Side-chain replacements in a minibinder against a DUF1819 protein

The target is a DUF1819 domain-containing protein from Alphaproteobacteria.

Target sequence: MKVHPEWSQRLLRKGVLVQETYELFAAWDDGLSVADNLKSTLSGRHRTAGWEREVTSTLKRRLRGVEPARPLIALAKGGMPLADWRDCLRLWVGASEEPFHDFATGWLFDEHEKGRYQIRSEDVRPVLAKAIASRGPEAKPLSEYGLLRGARDLLRMAVDLAMLSGDGPTKTFASIAMSDDVTMFYVHMISDLESNTKKMLTSRLWRLAYMAPKDVHVALLRLHQYKRLNYEVAGNIAQVGLPFGSALECAERIAA

Starting binder sequence: MRLKDLTDEQAKKIYSYIIGGDIEDDAEGDETNLDVLNSVLQDEDPEVVKELLGPDWEDYIED

A model of the two together, with the target as the first chain:
Amino acid sequence: MKVHPEWSQRLLRKGVLVQETYELFAAWDDGLSVADNLKSTLSGRHRTAGWEREVTSTLKRRLRGVEPARPLIALAKGGMPLADWRDCLRLWVGASEEPFHDFATGWLFDEHEKGRYQIRSEDVRPVLAKAIASRGPEAKPLSEYGLLRGARDLLRMAVDLAMLSGDGPTKTFASIAMSDDVTMFYVHMISDLESNTKKMLTSRLWRLAYMAPKDVHVALLRLHQYKRLNYEVAGNIAQVGLPFGSALECAERIAA
Amino acid sequence: MRLKDLTDEQAKKIYSYIIGGDIEDDAEGDETNLDVLNSVLQDEDPEVVKELLGPDWEDYIED
């Protein structure tokens, strides 16, 4: 199954909602509808009706039908720690939502690789403006206020997903150190999203973990060494043998 | 902050300024433009919203 990135400035404004998504997925009941799962998790949490309505609407939109989220649901139900689960959520959100996908796998990654020290919303505003303009000649430019807020929202999402750090106007890069379980999830999820394992090795989606192809190579050698998968390289040819047929199967095995 | 009694065009204009894009593209199910606008207002500066509403802004504030 493929997750196709979809443009949503509404979702961008609402942020990732890491804790709320984790709690929803950890308590997920396959016997209930999406609406009933949301109500069961969000109701009566010493929060306003306004908050409940907004979080419900946001998470319902992000789910779109529950099937793309089932691997993340399985990990949360299996008790994966929040920090590790957030690394997995970053892949799902970053693969499925524009303009965050373009921002995180493009400019943000490039600046990380160059060793940039700090990021401010002013640095992101032209990146967002360019992304909007590239949607086509019918795309309407944002107002100055809209562009300011959108740039801040992109930075907020990156902080929520542990790609950046900072609670003020200036952000710095976070270090990403993924567990072997999370890396196994990335391998299988990216393989599903790219529709083959060979494309997984060079997928742009690894940039969501600040990984260039050389970093992917090192990570796969480690997983092979620990017998988590088969990875063999001879000259320019790499062969990968995955133990699971899907990201969902991988997630269920991790959850067990 | 929640708003009331906006026309579809008023809600669209405010949404385009604050969020961008076309508000109708972001509506789900039977949401009105005002429903969609209200869904994002909790994160907005109330003074920006009041300025966009104009001098009669108090008429549009839901209790």
């Amino acid at each position: 199954m493929k997750v196709h990135p979809e443009w949503s400035q509404r979702l961008l404004r609402k942020g990732v909602l890491v804790q709320e998504t984790y709690e929803l997925f950890a308590a997920w009941d396959d016997g209930l509808s999406v609406a009933d799962n949301l109500k069961s998790t969000l109701s009566g949490r010493h929060r306003t009706a306004g908050w409940e309505r907004e979080v419900t609407s946001t998470l319902k939109r992000r789910l779109r039908g529950v099937e793309p989220a089932r691997p993340l649901i399985a990990l949360a139900k299996g008790g994966m720690p929040l920090a590790d689960w957030r690394d997995c959520l970053r892949l799902w959100v970053g693969a499925s939502e524009e303009p965050f996908h373009d921002f995180a796998t493009g400019w943000l990654f490039d600046e990380h690789e160059k060793g940039r020290y700090q990021i401010r919303s002013e640095d992101v505003r032209p990146v967002l403006a360019k992304a909007i303009a590239s949607r086509g000649p019918e795309a309407k430019p944002l107002s100055e206020y809209g562009l300011l807020r959108g740039a801040r929202d992109l930075l907020r999402m990156a902080v929520d997903l542990a790609m950046l750090s900072g609670d003020g106007p200036t952000k710095t890069f976070a270090s990403i150190a993924m567990s072997d379980d999370v890396t196994m999830f990335y391998v299988h999820m990216i393989s599903d999203l790219e529709s083959n394992t060979k494309k997984m090795l060079t997928s742009r989606l690894w940039r969501l973990a600040y990984m260039a192809p050389k970093d992917v190579h090192v990570a796969l050698l480690r997983l092979h060494q620990y017998k988590r998968l088969n990875y063999e390289v001879a000259g320019n040819i790499a062969q990968v043998g995955l133990p699971f047929g899907s990201a969902l199967e991988c997630a269920e095995r991790i959850a067990a | 902050m929640r708003l009331k009694d906006l026309t579809d065009e008023q809600a669209k204009k405010i949404y385009s300024y604050i969020i961008g894009g076309d508000i109708e593209d972001d509506a789900e199910g039977d949401e009105t433009n005002l429903d969609v606008l209200n869904s994002v207002l909790q994160d907005e500066d109330p003074e920006v919203v009041k300025e966009l509403l104009g001098p009669d802004w108090e008429d549009y504030i839901e209790d």

All structures and outcomes here are computed predictions, untested by experiment.

1. Problem: Would the binder replacement Ala27Phe be predicted to mature affinity? Solution: No, predicted affinity erodes. The loop alanine only grazes target Arg10, and with phenylalanine the binder cannot be placed reliably. The ring may be too bulky here, though no dependable contacts confirm that. Ala27 stays.

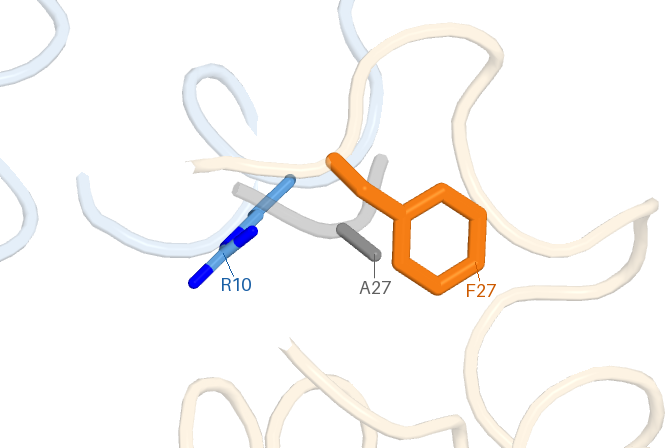
Ala27Phe beside target Arg10, with the old side chain gray, the new one orange and target residues blue. Here and below, any dashes link polar atoms that lie close in one sampled model; the text counts only contacts that most of the models share.

2. Problem: If we swap in Glu28Asp, does the binder hold onto the target any differently? Solution: Yes, it is predicted to hold on better. Glutamate in this loop rests against target Arg61 and forms a salt bridge with it. Aspartate keeps those interactions and also pairs with target Arg10, so the shorter side chain probably positions its charge better between the arginines. Glu28Asp enters the parent sequence, the best design so far.

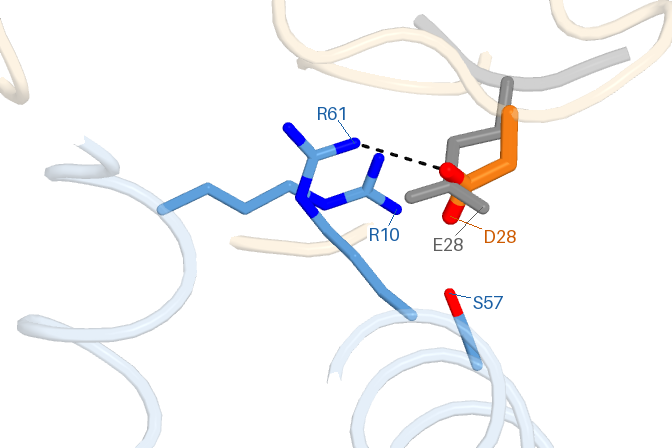
Glu28Asp with target Arg10, Ser57 and Arg61.

3. Problem: How does Ile19Ser compare with the parent sequence in predicted affinity? Solution: It falls far short. In the binder's first helix, serine preserves the backbone hydrogen bond to target Gln9 but loses isoleucine's packing against Gln9 and Arg13. Binder Val40 settles against target Arg10 and Arg13 as binder Val36 leaves Arg10, apparently without making up for the missing hydrophobic bulk.

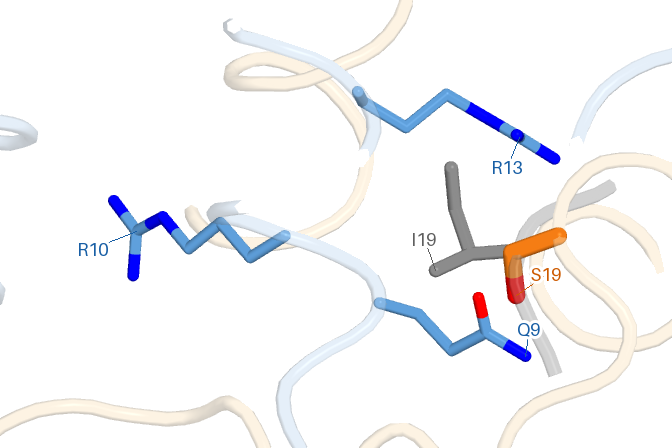
Ile19Ser with target Gln9, Arg10 and Arg13.

4. Problem: Does Ser39Arg bind more tightly or more loosely than the parent sequence? Solution: Far more loosely, the prediction says. Ser39, in the binder's second helix, hydrogen-bonds to target Arg10 and, through its backbone, to Lys14. The variant yields no trustworthy arrangement, plausibly because a long, positive side chain suits these positive neighbours poorly.

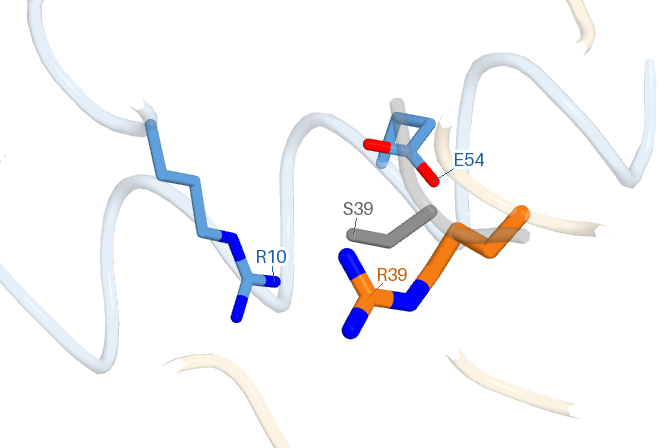
Ser39Arg with target Arg10 and Glu54.

5. Problem: Does Asp28Ser gain or lose affinity relative to the parent sequence? Solution: It loses predicted affinity. The salt bridges to target Arg10 and Arg61 give way to glancing contact. Serine is small and polar but neutral, which suggests that the charge matters here.

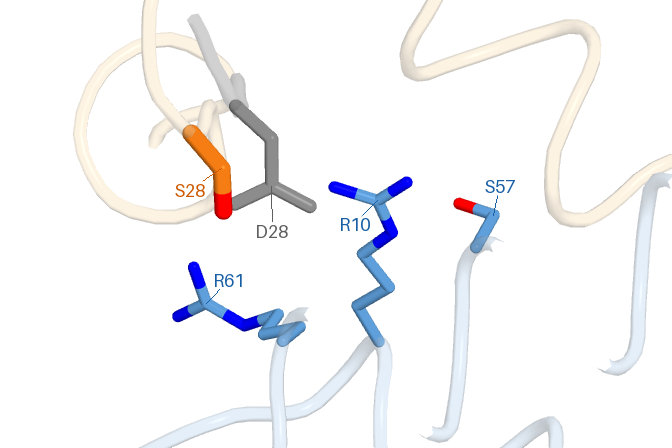
Asp28Ser with target Arg10, Ser57 and Arg61.

6. Problem: Would Asp28Trp count as an affinity-maturing replacement? Solution: No, computed affinity drops sharply. Tryptophan can stack against arginine, but it cannot reproduce the salt bridges to target Arg10 and Arg61, and the binder's placement becomes uncertain. Added bulk may compound the loss of charge. Asp28 stays.

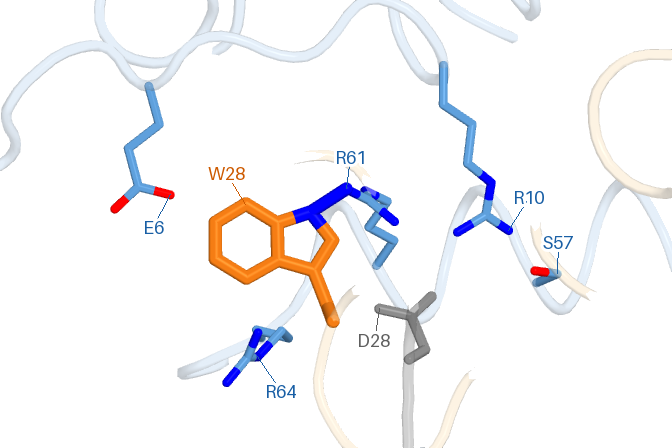
Asp28Trp with target residues including Arg10, Ser57 and Arg61.

7. Problem: With Gln42Asp swapped in, does the binder hold on any differently? Solution: Not really; the modelled hold is about the same. Gln42, in the second helix, only brushes target Gly50 and Glu54, so there seems little to lose. Aspartate brings a like charge near Glu54 at no evident cost. The parent sequence keeps glutamine.

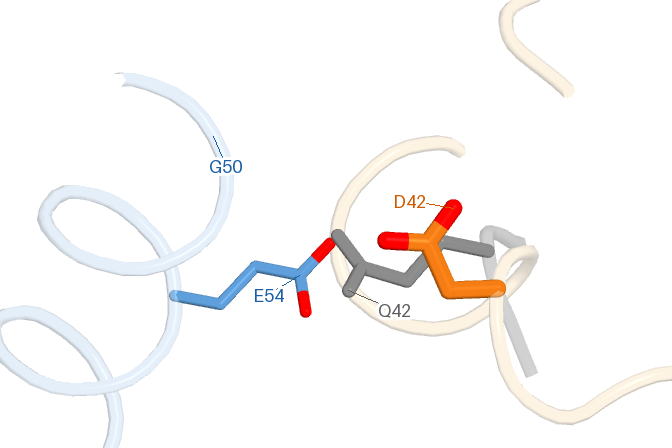
Gln42Asp with target Gly50 and Glu54.

8. Problem: How does the expected affinity of Asp25Trp compare with that of the parent sequence? Solution: It falls short. The backbone of this loop aspartate hydrogen-bonds to target Arg61, whereas tryptophan merely skims target Trp7 and Arg61. Binder Asp26 also loses its salt bridge with Arg61, suggesting that the ring disturbs the surrounding loop.

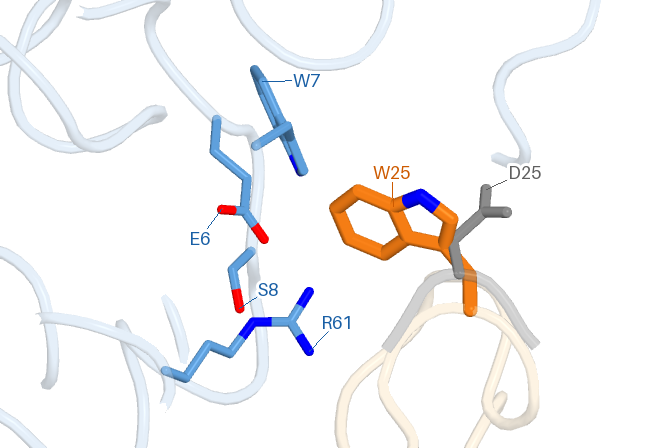
Asp25Trp with target Glu6, Trp7, Ser8 and Arg61.

9. Problem: Can you tell whether Tyr17Lys binds more tightly or more loosely than the parent sequence? Solution: More tightly, by prediction. Tyrosine in the first helix lies against target Ser143 and Tyr145, with a backbone hydrogen bond to Ser143; lysine hardly meets Ser143. The binder shifts, however: its Ile18 and Ile19 make backbone hydrogen bonds to Ser143 in place of those to target Arg13 and Gln9, and Ile19 stops packing against Gln9. The gain probably comes from this new seating. Tyr17Lys is carried forward.

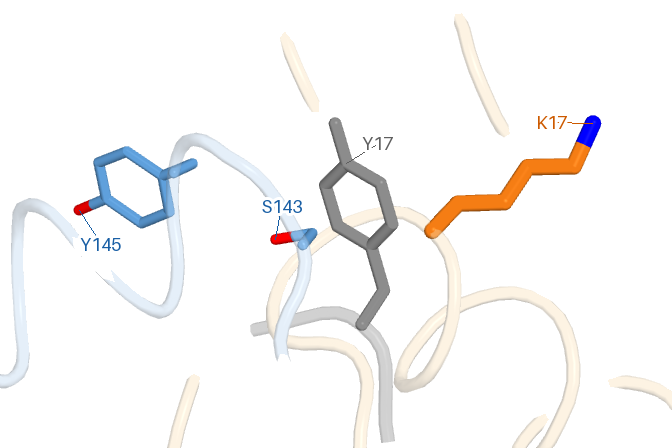
Tyr17Lys with target Ser143 and Tyr145.

10. Problem: Does Val40Thr gain or lose affinity against the parent sequence? Solution: It loses a great deal of predicted affinity. Valine in the second helix lightly touches target Arg13. Threonine hydrogen-bonds to it, and binder Asp26 gains a hydrogen bond to the backbone of target Arg10. These contacts do not explain the loss, although stripping water from a hydroxyl can cost more than a new bond repays.

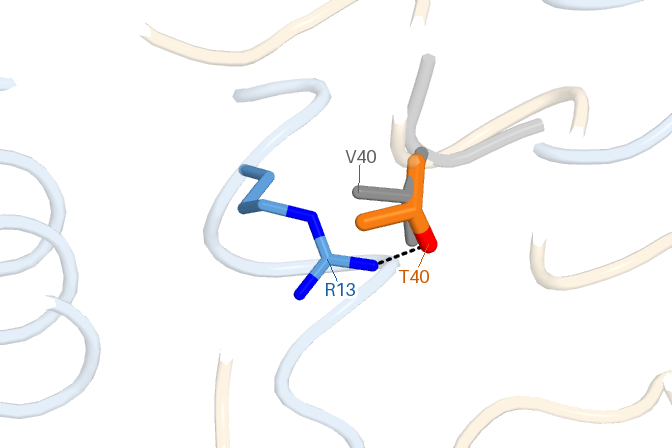
Val40Thr with target Arg13.

11. Problem: Would Asp22Tyr be considered affinity-maturing? Solution: No, it severely erodes modelled affinity. The loop aspartate lies against target Lys140 and forms a salt bridge with it. With tyrosine, no reliable binding geometry emerges, so that charge pair may help anchor the loop.

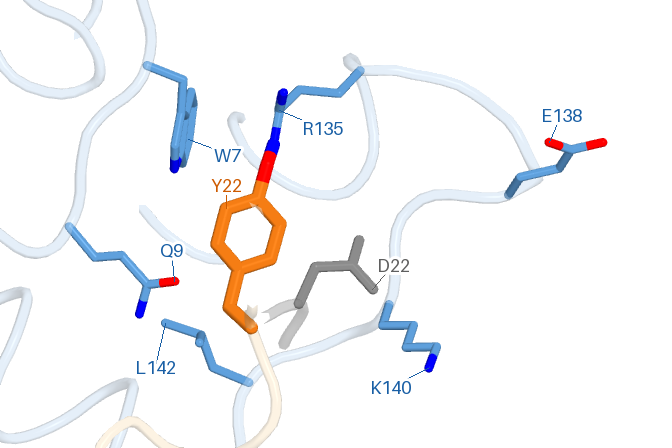
Asp22Tyr with target residues including Arg135, Glu138 and Lys140.

12. Problem: If we swap in Ile19Gly, does the binder's hold change? Solution: Yes, the predicted hold is much weaker. Ile19 now packs against target Tyr145 and makes backbone hydrogen bonds with Ser143, whereas glycine only grazes target Gln9 and Leu142. The binder moves, its Tyr15 meeting Gln9 and its Lys17 bonding to Ser143, while its Ile18 and Gly21 lose their bonds to target Ser143 and Pro141. As with serine, lost hydrophobic bulk is a likely cause.

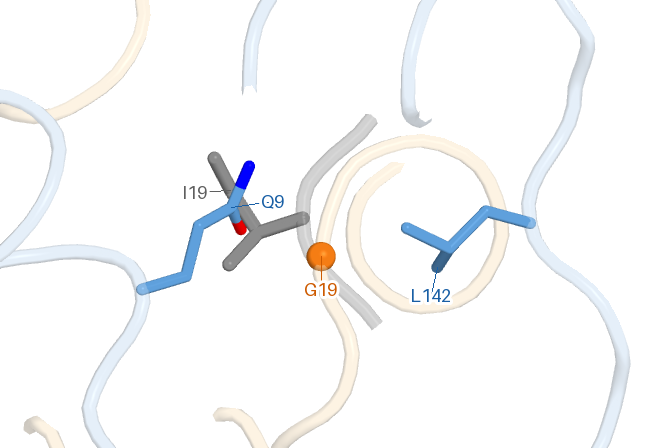
Ile19Gly with target Gln9 and Leu142, the old binder laid onto the new pose.

13. Problem: Where does Ser16Asp stand against the parent sequence in computed affinity? Solution: It outperforms it. Neither residue at this first-helix position makes a lasting contact with the target, so contacts offer no explanation. Longer-range attraction to the target's positive surface is one possibility. Ser16Asp joins the parent sequence.

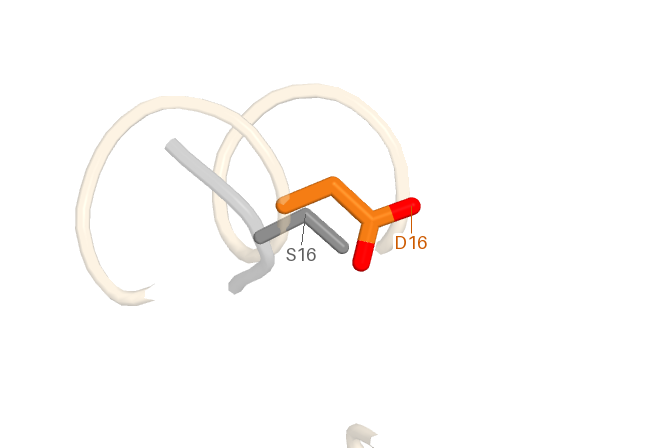
Ser16Asp, with no target residue close enough to be drawn.

14. Problem: Is Val40Gly expected to bind more tightly or more loosely than the parent sequence? Solution: More loosely. Valine now packs against target Arg13. Glycine retains the backbone hydrogen bond to target Arg149 but loses that packing, and binder Ser39 loses its hydrogen bonds to Arg13. Together with the threonine trial, this suggests a preference for a nonpolar side chain here.

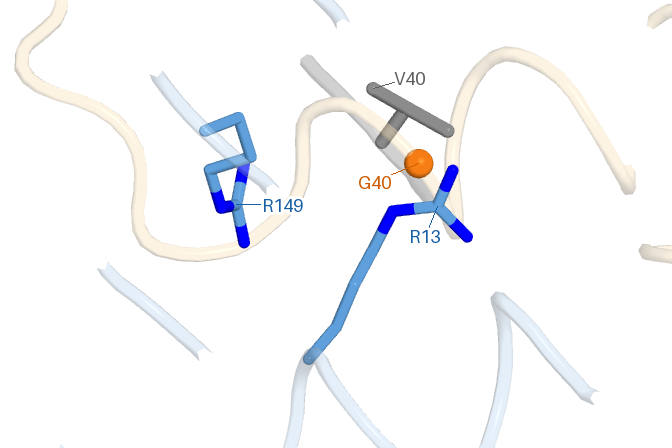
Val40Gly with target Arg13 and Arg149.

15. Problem: Does Gln42Ser gain or lose affinity compared with the parent sequence? Solution: Neither; predicted affinity is roughly conserved. Glutamine skims target Lys14 and Glu54, and serine makes no persistent contact. As with aspartate, the position appears to contribute little. The replacement is not kept.

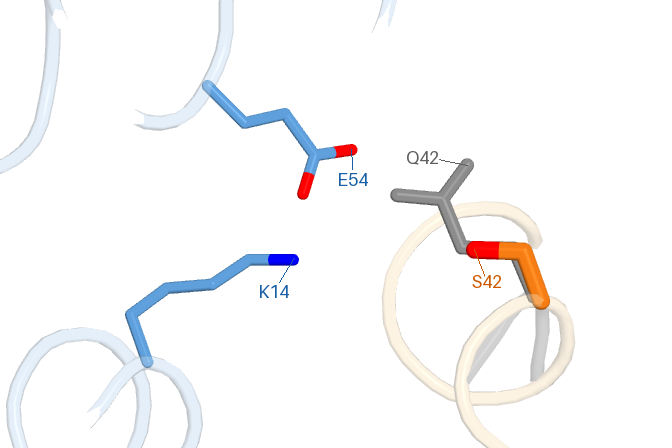
Gln42Ser with target Lys14 and Glu54.

16. Problem: Would Asp43Phe mature affinity? Solution: No, predicted affinity falls steeply. Aspartate in the second helix forms a salt bridge with target Lys14, while phenylalanine makes only slight contact with target Tyr145 and Arg149. The ring apparently offers too little packing to repay the lost charge pair.

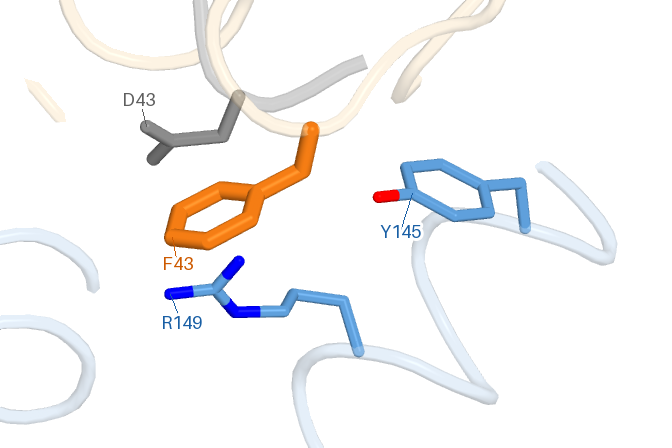
Asp43Phe with target Tyr145 and Arg149, the old binder laid onto the new pose.

17. Problem: If we swap in Asp26Met, does the binder hold on any differently? Solution: Not really; the computed hold is much as before. The loop aspartate rests on target Gln9 and forms a salt bridge with Arg13. Methionine packs against both and makes a backbone hydrogen bond to target Arg10, while binder Asp25 gains packing against Gln9. These contacts may offset the lost bridge. Asp26 stays.

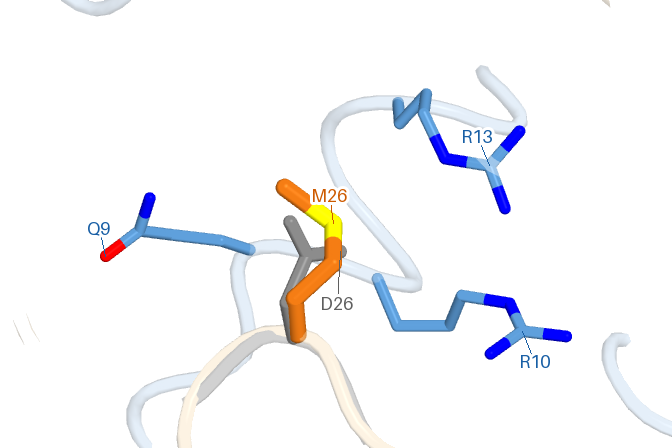
Asp26Met with target Gln9, Arg10 and Arg13.

The best design carries Ser16Asp, Tyr17Lys and Glu28Asp. Its interface is modelled with confidence, and it is predicted to bind far better than the starting design.

Final binder sequence: MRLKDLTDEQAKKIYDKIIGGDIEDDADGDETNLDVLNSVLQDEDPEVVKELLGPDWEDYIED

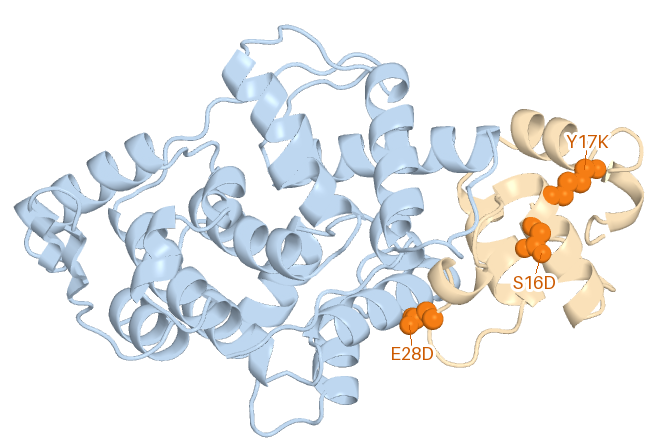
The whole final complex, with the target pale blue, the binder pale orange and side chains that differ from the start as orange spheres.

What does this target want from a binder? The predictions favor acidic side chains facing its arginines and lysines. In the final design, binder Asp28 pairs with target Arg61, and binder Asp43 with target Lys14. Aspartate is the best residue tried at position 28, and is also preferred to tyrosine at 22 and serine at 16. Binder Glu31 and Glu44 pair with target Arg10 and Arg152, respectively, though no trial tests them.

The predictions also favor nonpolar side chains at binder Ile19, against target Tyr145, and binder Val40, against target Arg13. Lysine is preferred to tyrosine at binder position 17, apparently because it lets the neighbouring backbone bond to target Ser143. Binder positions 26 and 42 tolerate the replacements tried. The changes to avoid in the binder, by prediction, are shrinking Ile19, making Val40 polar or tiny, removing the charge of Asp28, placing arginine at 39, and introducing aromatic rings at 22, 25, 27, 28 or 43.